# Mutating an antibody Fv against a Lysinibacillus DUF3221 protein

## The starting design

The starting design was a 239-residue antibody Fv modelled against a DUF3221 domain-containing protein from Lysinibacillus, where it sat across a surface of strands and loops.

Target sequence: MKQYFILSFFITVILFAGCTDPNQRNITEPVLNWNGYNYIVTNEPITQDQIEEKIGEITKETTVLPTKHEEGYRLKTGVNIYIIKGEEISSDIDSIMAIEIEGEFKVVRRIVGIN

Starting design: VH: EVQLVESGGGLVQPGGSLRLSCAASGFTFGLYDMNWVRQAPGKGLEWVGEILGKFQSYTTHYAESVKGRFTISRDDSKNSLYLQMNSLKTEDTAVYYCARAILNFVGTYPHLVGFDPWGQGTTVTVSS VL: DIVMTQTPLSLSVTPGQPASISCKSSQSLLNSFGKQLLNWVLQKPGQSPQRLIYEASRRHSGVPDRFSGSGSGTDFTLKISRVEAEDVGVYYCMQSLDLPTFGQGTKLEIK

Here is the predicted structure of the unmutated complex.
């Protein structure tokens, strides 16, 4: 719980802990699918010098959480997907990547148990 | 290839100080929360504390048993995590592990789901 | 602090037989998003700890499917459907709802 309040400069205003049913909450953040695994777009900026290379792009925007490779929920077709220097993409929950949105690179982090 | 290596353990007298280091490699250190966990001889695991990543302002939290005596810091440019231990007691005798936090998210809310990797540990002995 | 209590503290199992380890918490581990913040950790003899189970029932990558976790609220169970020699070690439950705390450990031995 403590970590949530520290993170929540952007989250404290939307922290309605008593108002949201956790089992019914929809994800409002953009999500991409890479090889069958979903990654949530975070607000964590990353600089171009931390980017290794482009590995793909969003090929289909979805209206629900994506289920197929290179699909994106709330991500337009053509949004570029990148490997971060020193990181390997895997099926592990600790896998991370980057995307470019409106000229800024953002970290995306693997999520599990959200459909 | 993801590795954590602790160093700096040794023998110290009660009331003394010791500084542990943890060298990280194979991942983007600054993007991860880091932890110290200890294990007294023949005993179970005890969480010592954490230091969050850059975007959580490197906030620290400590177990009550070490609060005020131990300080966690990090240097992301050196891929290094530190544990400064002051006012050491015999009950601080343990193997000290550094560990990388593994998080899952619901929206923008992270929660801890484990540690991976763990280092090999470094032994601290506090004895008269 | 949330107190975690494991039973049994020691378990001796014939190879190929099932094993079951109980973990009880002093308060519910259900968070406001419906996740059970109970994790299982294994420490094999002479090794550093390693992750097994998170969110009560989810296996971490590389964990064999003979390991399964279950439970909710304050009562949790780790099961090994068929114990193998490599499963020897000490099993800890760990809550992560608040500052992490571990159970005392359950030592699993082969007889």

All structures were computed, and each effect on binding was a prediction from the modelled interface rather than a measurement. Residues are numbered sequentially along each chain.

In CDR-H1, heavy-chain Thr28 and Tyr32 hydrogen-bonded to target Glu87, while heavy-chain Leu31 lay against target Val107. Heavy-chain Phe55 in CDR-H2 covered target Glu44 and Pro45. In CDR-H3, heavy-chain Arg100 formed a salt bridge with target Asp94, and heavy-chain Asn104 hydrogen-bonded to the backbone of target Val112. Light-chain Tyr54, Arg58 and Ser61 met target Ile93, Val112 and Asp92, respectively.

Each step mutated the best design so far, called the incumbent, and was judged against it.

## Step 1: heavy-chain Thr28Ala with light-chain Phe33Tyr/Ser61Thr

The binder carrying heavy-chain Thr28Ala and light-chain Phe33Tyr/Ser61Thr was predicted to outperform the starting design by a wide margin, and it became the incumbent.

Heavy-chain Ala28 gave up threonine's hydrogen bonds to target Glu87 and the Lys85 backbone, but still rested on Glu87 and bonded to it through its own backbone. Light-chain Tyr33 only grazed target Arg25, where phenylalanine had packed, and light-chain Thr61 preserved the hydrogen bond and packing with target Asp92. Elsewhere, heavy-chain Leu31 gained contact with target Ile84 and Ile96, and heavy-chain Phe55 with target Asn43. Closer hydrophobic seating of CDR-H1 may have helped, but no single mutation could be credited.

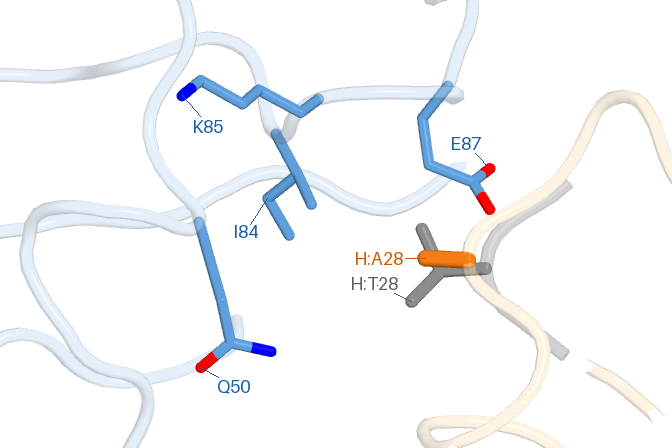
Heavy-chain Thr28Ala, with the old side chain in gray, the new one in orange, and target Gln50, Ile84, Lys85 and Glu87 in blue. Only one of the repeated predictions is pictured each time, with dashes for its possible hydrogen bonds; the text goes by what most predictions agree on, which may be fewer bonds.

## Step 2: heavy-chain Ser57Tyr

The heavy-chain Ser57Tyr variant lost predicted affinity and was set aside. Neither the small serine nor the bulky tyrosine made a stable target contact from this CDR-H2 position, so the contacts did not explain the loss.

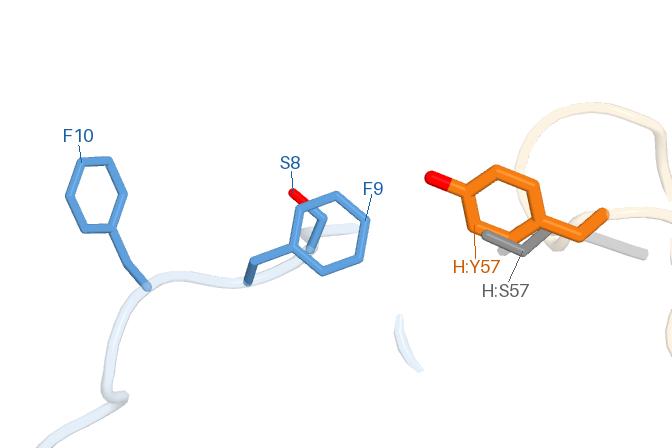
Heavy-chain Ser57Tyr, with target Ser8, Phe9 and Phe10.

## Step 3: heavy-chain Tyr32Met

The heavy-chain Tyr32Met variant was expected to bind far more weakly than the incumbent and was discarded. Tyrosine had lain against target Glu87 and Ile96, hydrogen-bonding to Glu87 and the Asp94 backbone. The methionine variant could not be placed reliably on the target. Methionine offers hydrophobic bulk but no side-chain hydrogen-bond donor, which suggested that this acidic site needed a polar partner.

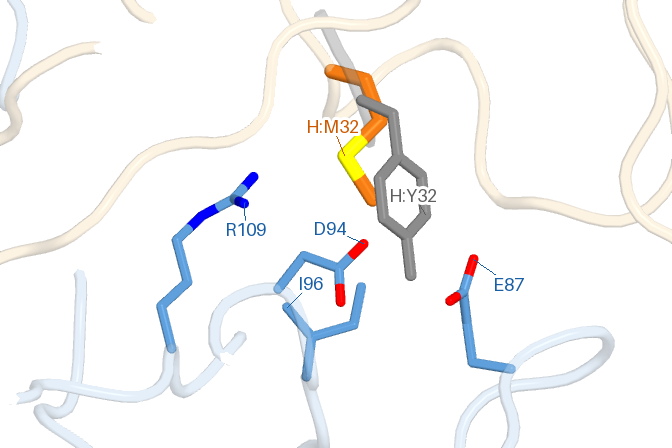
Heavy-chain Tyr32Met, with target Glu87, Asp94, Ile96 and Arg109.

## Step 4: heavy-chain Asn104Ser

Against the incumbent, heavy-chain Asn104Ser was predicted to lose on binding, so asparagine stayed. It had packed against target Ile93 and Val112 and hydrogen-bonded to the Val112 backbone, whereas serine merely brushed Val112. The binder shifted, and heavy-chain Val106 lost contact with target Ile114. Serine is also polar, but was probably too short to reach the amide's partners.

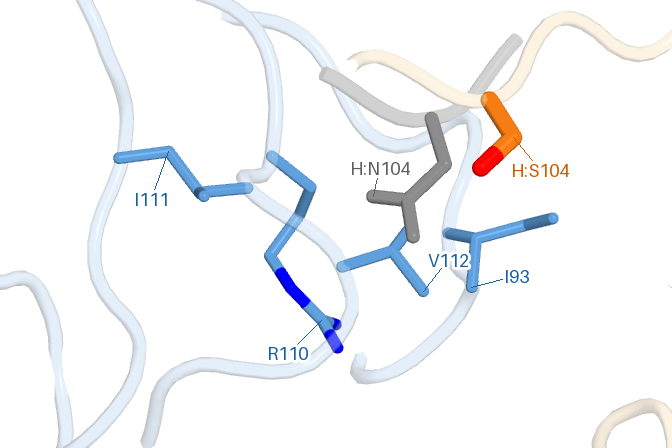
Heavy-chain Asn104Ser, with target Ile93, Arg110, Ile111 and Val112.

## Step 5: heavy-chain Leu103Met

The binder carrying heavy-chain Leu103Met roughly matched the incumbent in computed binding and did not replace it. Both side chains made only glancing contact with target Ile93. Exchanging similar hydrophobic residues at this lightly engaged CDR-H3 position apparently mattered little.

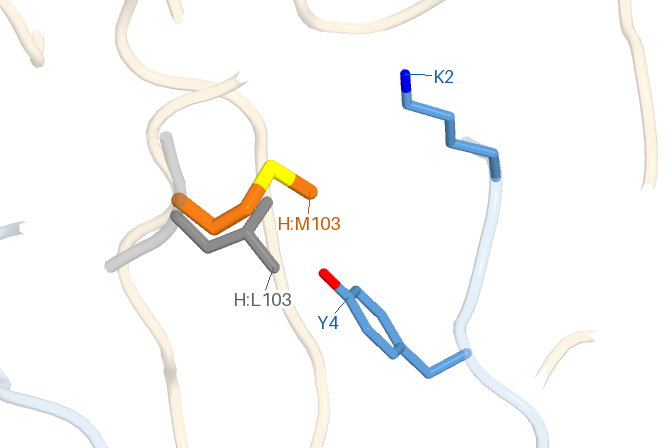
Heavy-chain Leu103Met, with target Lys2 and Tyr4.

## Step 6: light-chain Tyr54Lys

The light-chain Tyr54Lys variant suffered a large loss of predicted affinity and was rejected. Although a framework residue, the tyrosine had rested directly on target Ile93, and with lysine no dependable binding orientation emerged. A flexible, charged chain was presumably a poor substitute for a broad ring against a hydrophobic side chain.

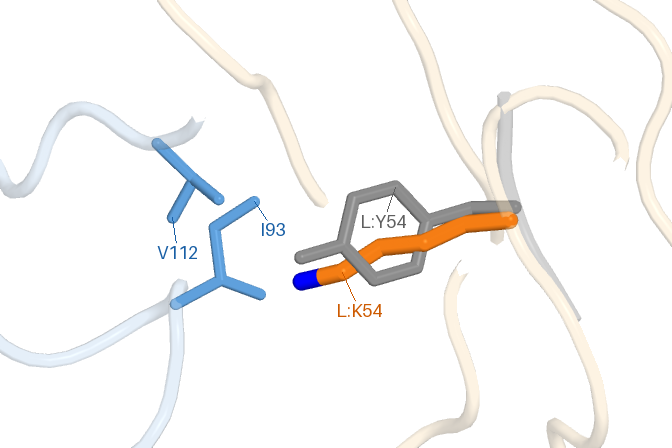
Light-chain Tyr54Lys laid onto the earlier design's pose, with target Ile93 and Val112.

## Step 7: heavy-chain Tyr32Arg

The heavy-chain Tyr32Arg variant was expected to bind more strongly than the incumbent and took its place. Like tyrosine, arginine contacted target Ile96 and hydrogen-bonded to the Asp94 backbone, but the hydrogen bond to target Glu87 became a salt bridge. The binder's position shifted, and the new charge lay near the similarly charged target Arg109.

The salt bridge plausibly outweighed that repulsion. Taken with methionine, the result suggested that this position needed both packing and hydrogen-bond donation, with positive charge an added benefit.

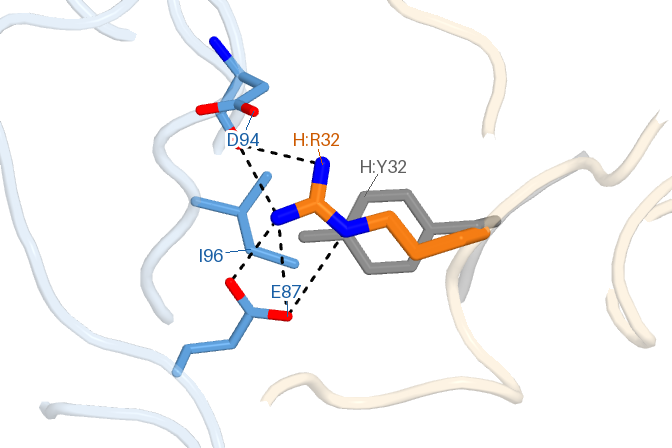
Heavy-chain Tyr32Arg, with target Glu87, Asp94 and Ile96.

## Step 8: light-chain Tyr54Ser

Against the incumbent, light-chain Tyr54Ser lost heavily on predicted binding and was dropped. Where tyrosine had covered target Ile93, serine made no lasting contact. Heavy-chain Asn104 also lost its packing against target Val112, and light-chain Thr61 its hydrogen bond to target Asp92.

Heavy-chain Arg32 gained a salt bridge to target Asp94, and heavy-chain Asp116 no longer sat close to that like charge, but these changes did not compensate. As with lysine, the missing ring was the likely cause, and it may have steadied neighbouring contacts too.

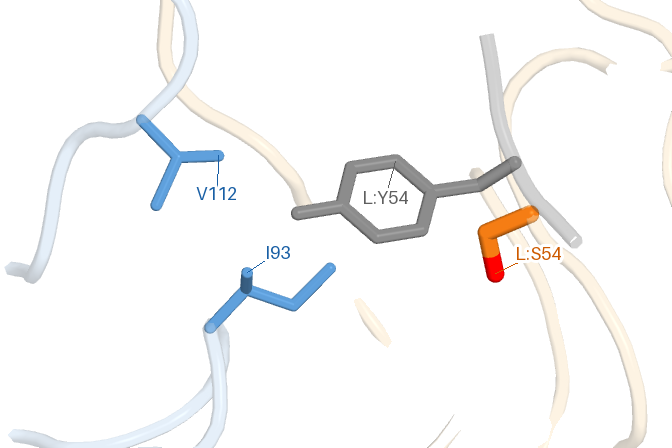
Light-chain Tyr54Ser, with target Ile93 and Val112.

## Step 9: heavy-chain Gly53Arg

The binder carrying heavy-chain Gly53Arg outperformed the incumbent in modelled binding and succeeded it. Glycine had made no stable target contact from CDR-H2, whereas arginine lay against target Glu44 and formed a salt bridge with it. The binder moved, heavy-chain Ile102 lost contact with target Asp94, and this arginine also approached target Arg109. Pairing with the acidic side chain seemed worth those costs.

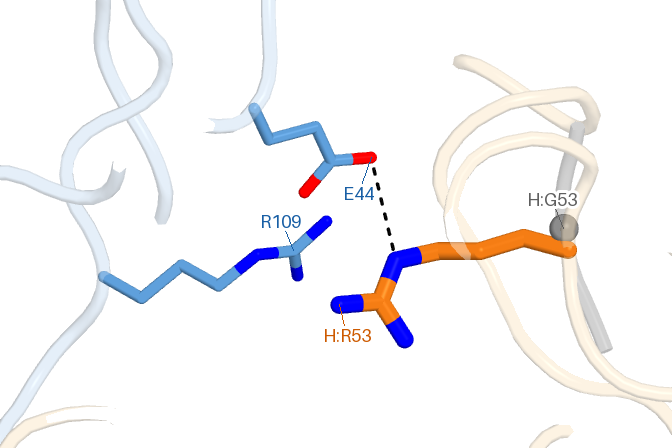
Heavy-chain Gly53Arg, with target Glu44 and Arg109.

## Step 10: heavy-chain Phe55Lys/Gly107Phe with light-chain Tyr54Arg

The variant combining heavy-chain Phe55Lys/Gly107Phe with light-chain Tyr54Arg lost a great deal of predicted affinity and was not kept.

Heavy-chain Phe55 had spanned target Asn43, Glu44 and Pro45, but lysine touched only Glu44. In CDR-H3, heavy-chain Phe107 packed against target Ile27, where glycine had skimmed Ile27, Glu29 and Ile40. Light-chain Arg54 still reached target Ile93. The binder shifted, and target Val112 lost both its backbone hydrogen bond with heavy-chain Asn104 and its contact with light-chain Arg58. The earlier Tyr54 replacements made that mutation a suspect, but its share of the loss could not be separated.

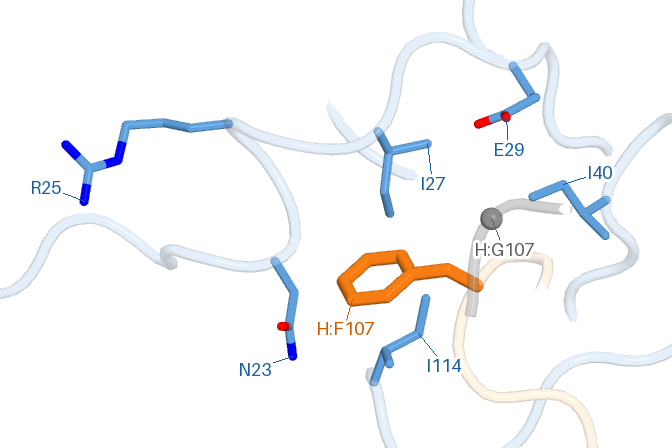
Heavy-chain Gly107Phe, with target Asn23, Arg25, Ile27, Glu29, Ile40 and Ile114.

## Step 11: heavy-chain Phe105Met

The heavy-chain Phe105Met variant was expected to bind on par with the incumbent, which stood. In CDR-H3, phenylalanine had leaned on target Arg109. Methionine kept that contact, added target Ile40 and Arg110, and made a backbone-to-backbone hydrogen bond with Arg110. Light-chain Lys35 also gained a hydrogen bond to the target Val112 backbone. The contacts did not explain why these additions brought no advantage.

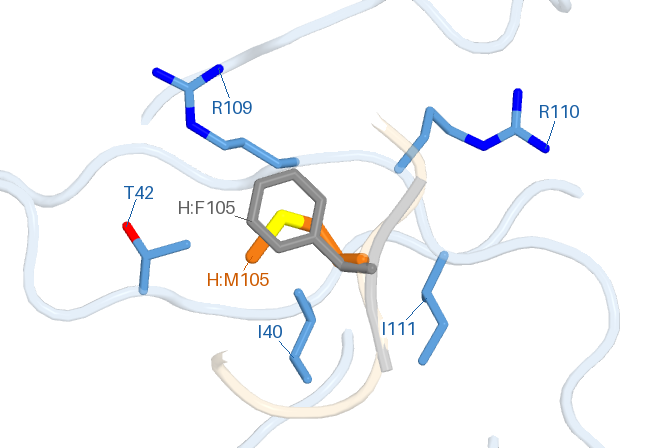
Heavy-chain Phe105Met, with target Ile40, Thr42, Arg109, Arg110 and Ile111.

## Step 12: heavy-chain Phe105Tyr

Against the incumbent, heavy-chain Phe105Tyr roughly tied on predicted binding and was not adopted. Tyrosine lay against target Arg109 as phenylalanine had, and heavy-chain Ile102 regained contact with target Asp94. The added hydroxyl found no hydrogen-bond partner on the target, consistent with a neutral exchange.

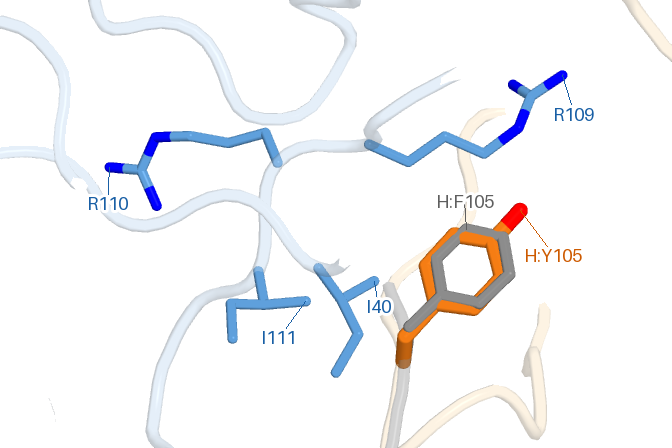
Heavy-chain Phe105Tyr, with target Ile40, Arg109, Arg110 and Ile111.

## Step 13: light-chain Tyr33Arg

The binder carrying light-chain Tyr33Arg about matched the incumbent in computed binding, and tyrosine remained. This CDR-L1 residue had scarcely reached target Arg25, and arginine made no persistent contact. There was probably little interaction to lose.

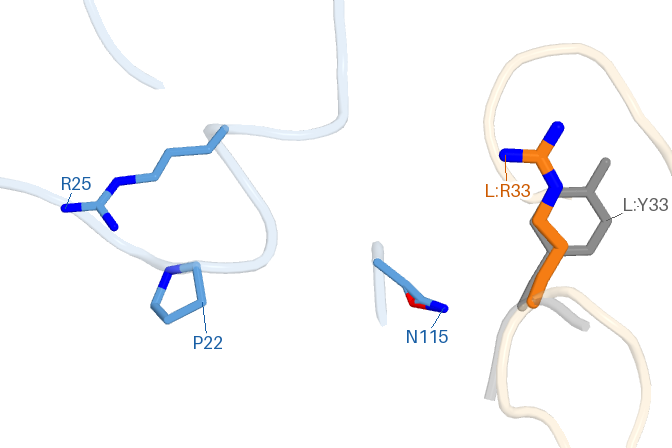
Light-chain Tyr33Arg, with target Pro22, Arg25 and Asn115.

## Step 14: light-chain Thr61His

The light-chain Thr61His variant kept about the same predicted affinity and was not carried forward. In CDR-L2, histidine retained threonine's packing against target Asp92 but hydrogen-bonded to target Ser91 instead. The binder shifted, and heavy-chain Ile102 regained contact with target Asp94. Trading one polar partner for its neighbour appeared to be an even exchange.

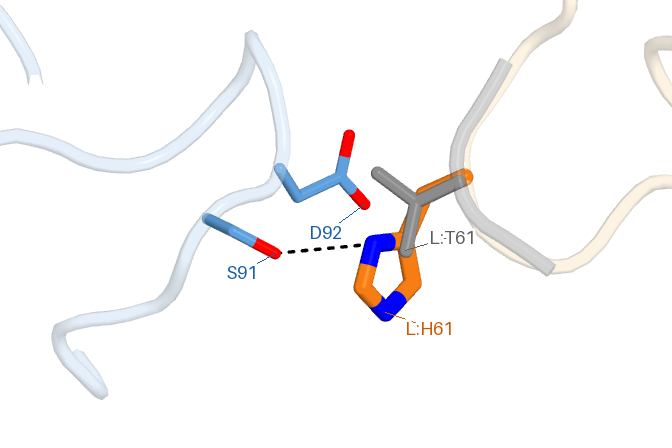
Light-chain Thr61His, with target Ser91 and Asp92.

## Step 15: light-chain Gly34Gln

The light-chain Gly34Gln variant was expected to bind about as well as the incumbent, which was retained. Neither residue engaged the target steadily, suggesting that this CDR-L1 position had room for a side chain but little use for glutamine's amide.

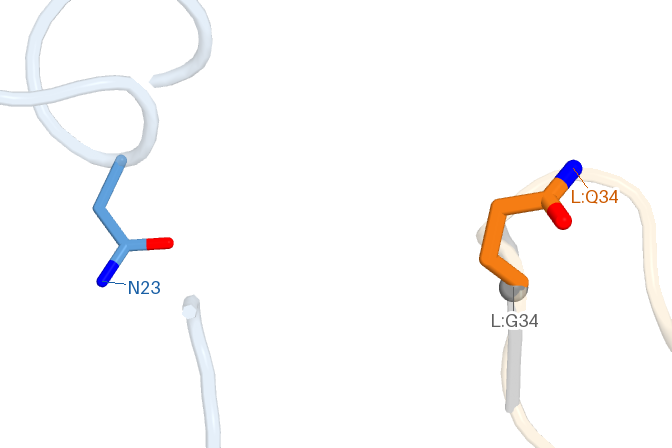
Light-chain Gly34Gln, with target Asn23.

## Step 16: light-chain Tyr33Ala

Against the incumbent, light-chain Tyr33Ala came out about level on predicted binding and was not taken up. Alanine, like tyrosine, only grazed target Arg25, while heavy-chain Phe105 gained contact with target Ile40. Together with the arginine variant, this implied that the ring was dispensable here.

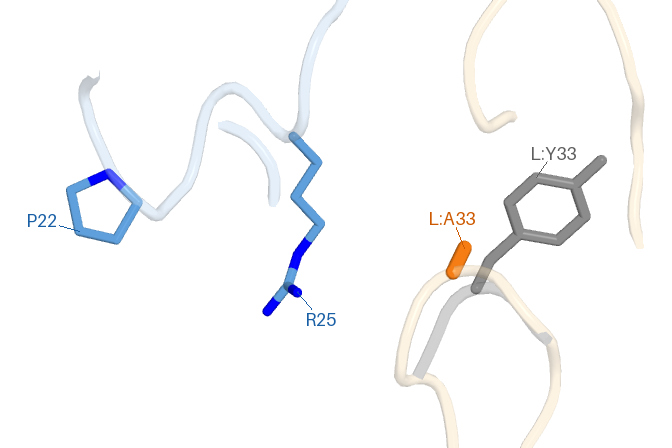
Light-chain Tyr33Ala, with target Pro22 and Arg25.

## The final design

The best design overall was the incumbent from step 9, carrying heavy-chain Thr28Ala/Tyr32Arg/Gly53Arg and light-chain Phe33Tyr/Ser61Thr. It was predicted to bind far better than the starting design, and its interface was modelled with confidence.

Final design: VH: EVQLVESGGGLVQPGGSLRLSCAASGFAFGLRDMNWVRQAPGKGLEWVGEILRKFQSYTTHYAESVKGRFTISRDDSKNSLYLQMNSLKTEDTAVYYCARAILNFVGTYPHLVGFDPWGQGTTVTVSS VL: DIVMTQTPLSLSVTPGQPASISCKSSQSLLNSYGKQLLNWVLQKPGQSPQRLIYEASRRHTGVPDRFSGSGSGTDFTLKISRVEAEDVGVYYCMQSLDLPTFGQGTKLEIK

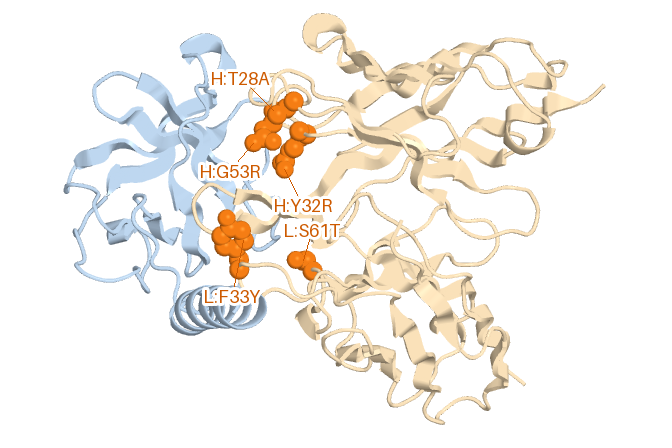
The whole final complex, with the target in pale blue, the binder in pale orange, and side chains that differ from the start as orange spheres.

## What this target wants from a binder

The predictions favored long, positively charged side chains facing the target's acidic loops. Arginine improved predicted binding at heavy-chain 32, opposite target Glu87, and at heavy-chain 53, opposite target Glu44, despite the nearby target Arg109. Heavy-chain Arg100 and light-chain Arg51 made further salt bridges to target Asp94 and Asp92, respectively, though neither was varied.

They also favored tyrosine's ring at light-chain 54 against target Ile93, and asparagine's amide at heavy-chain 104, reaching the target Val112 backbone. Hydrophobic heavy-chain Leu31 covered target Ile84, Ile96 and Val107, and heavy-chain Phe55 covered target Asn43 to Pro45, although neither was tested alone.

Other positions were more forgiving. Heavy-chain 105 accepted phenylalanine, methionine or tyrosine, and light-chain 61 accepted threonine or histidine. The mutations tried alone at heavy-chain 103 and light-chain 33 and 34 made little difference.

The predictions argued against replacing light-chain Tyr54 with a small or positively charged residue, removing the hydrogen-bond donor at heavy-chain 32, shortening heavy-chain Asn104, or placing tyrosine at heavy-chain 57.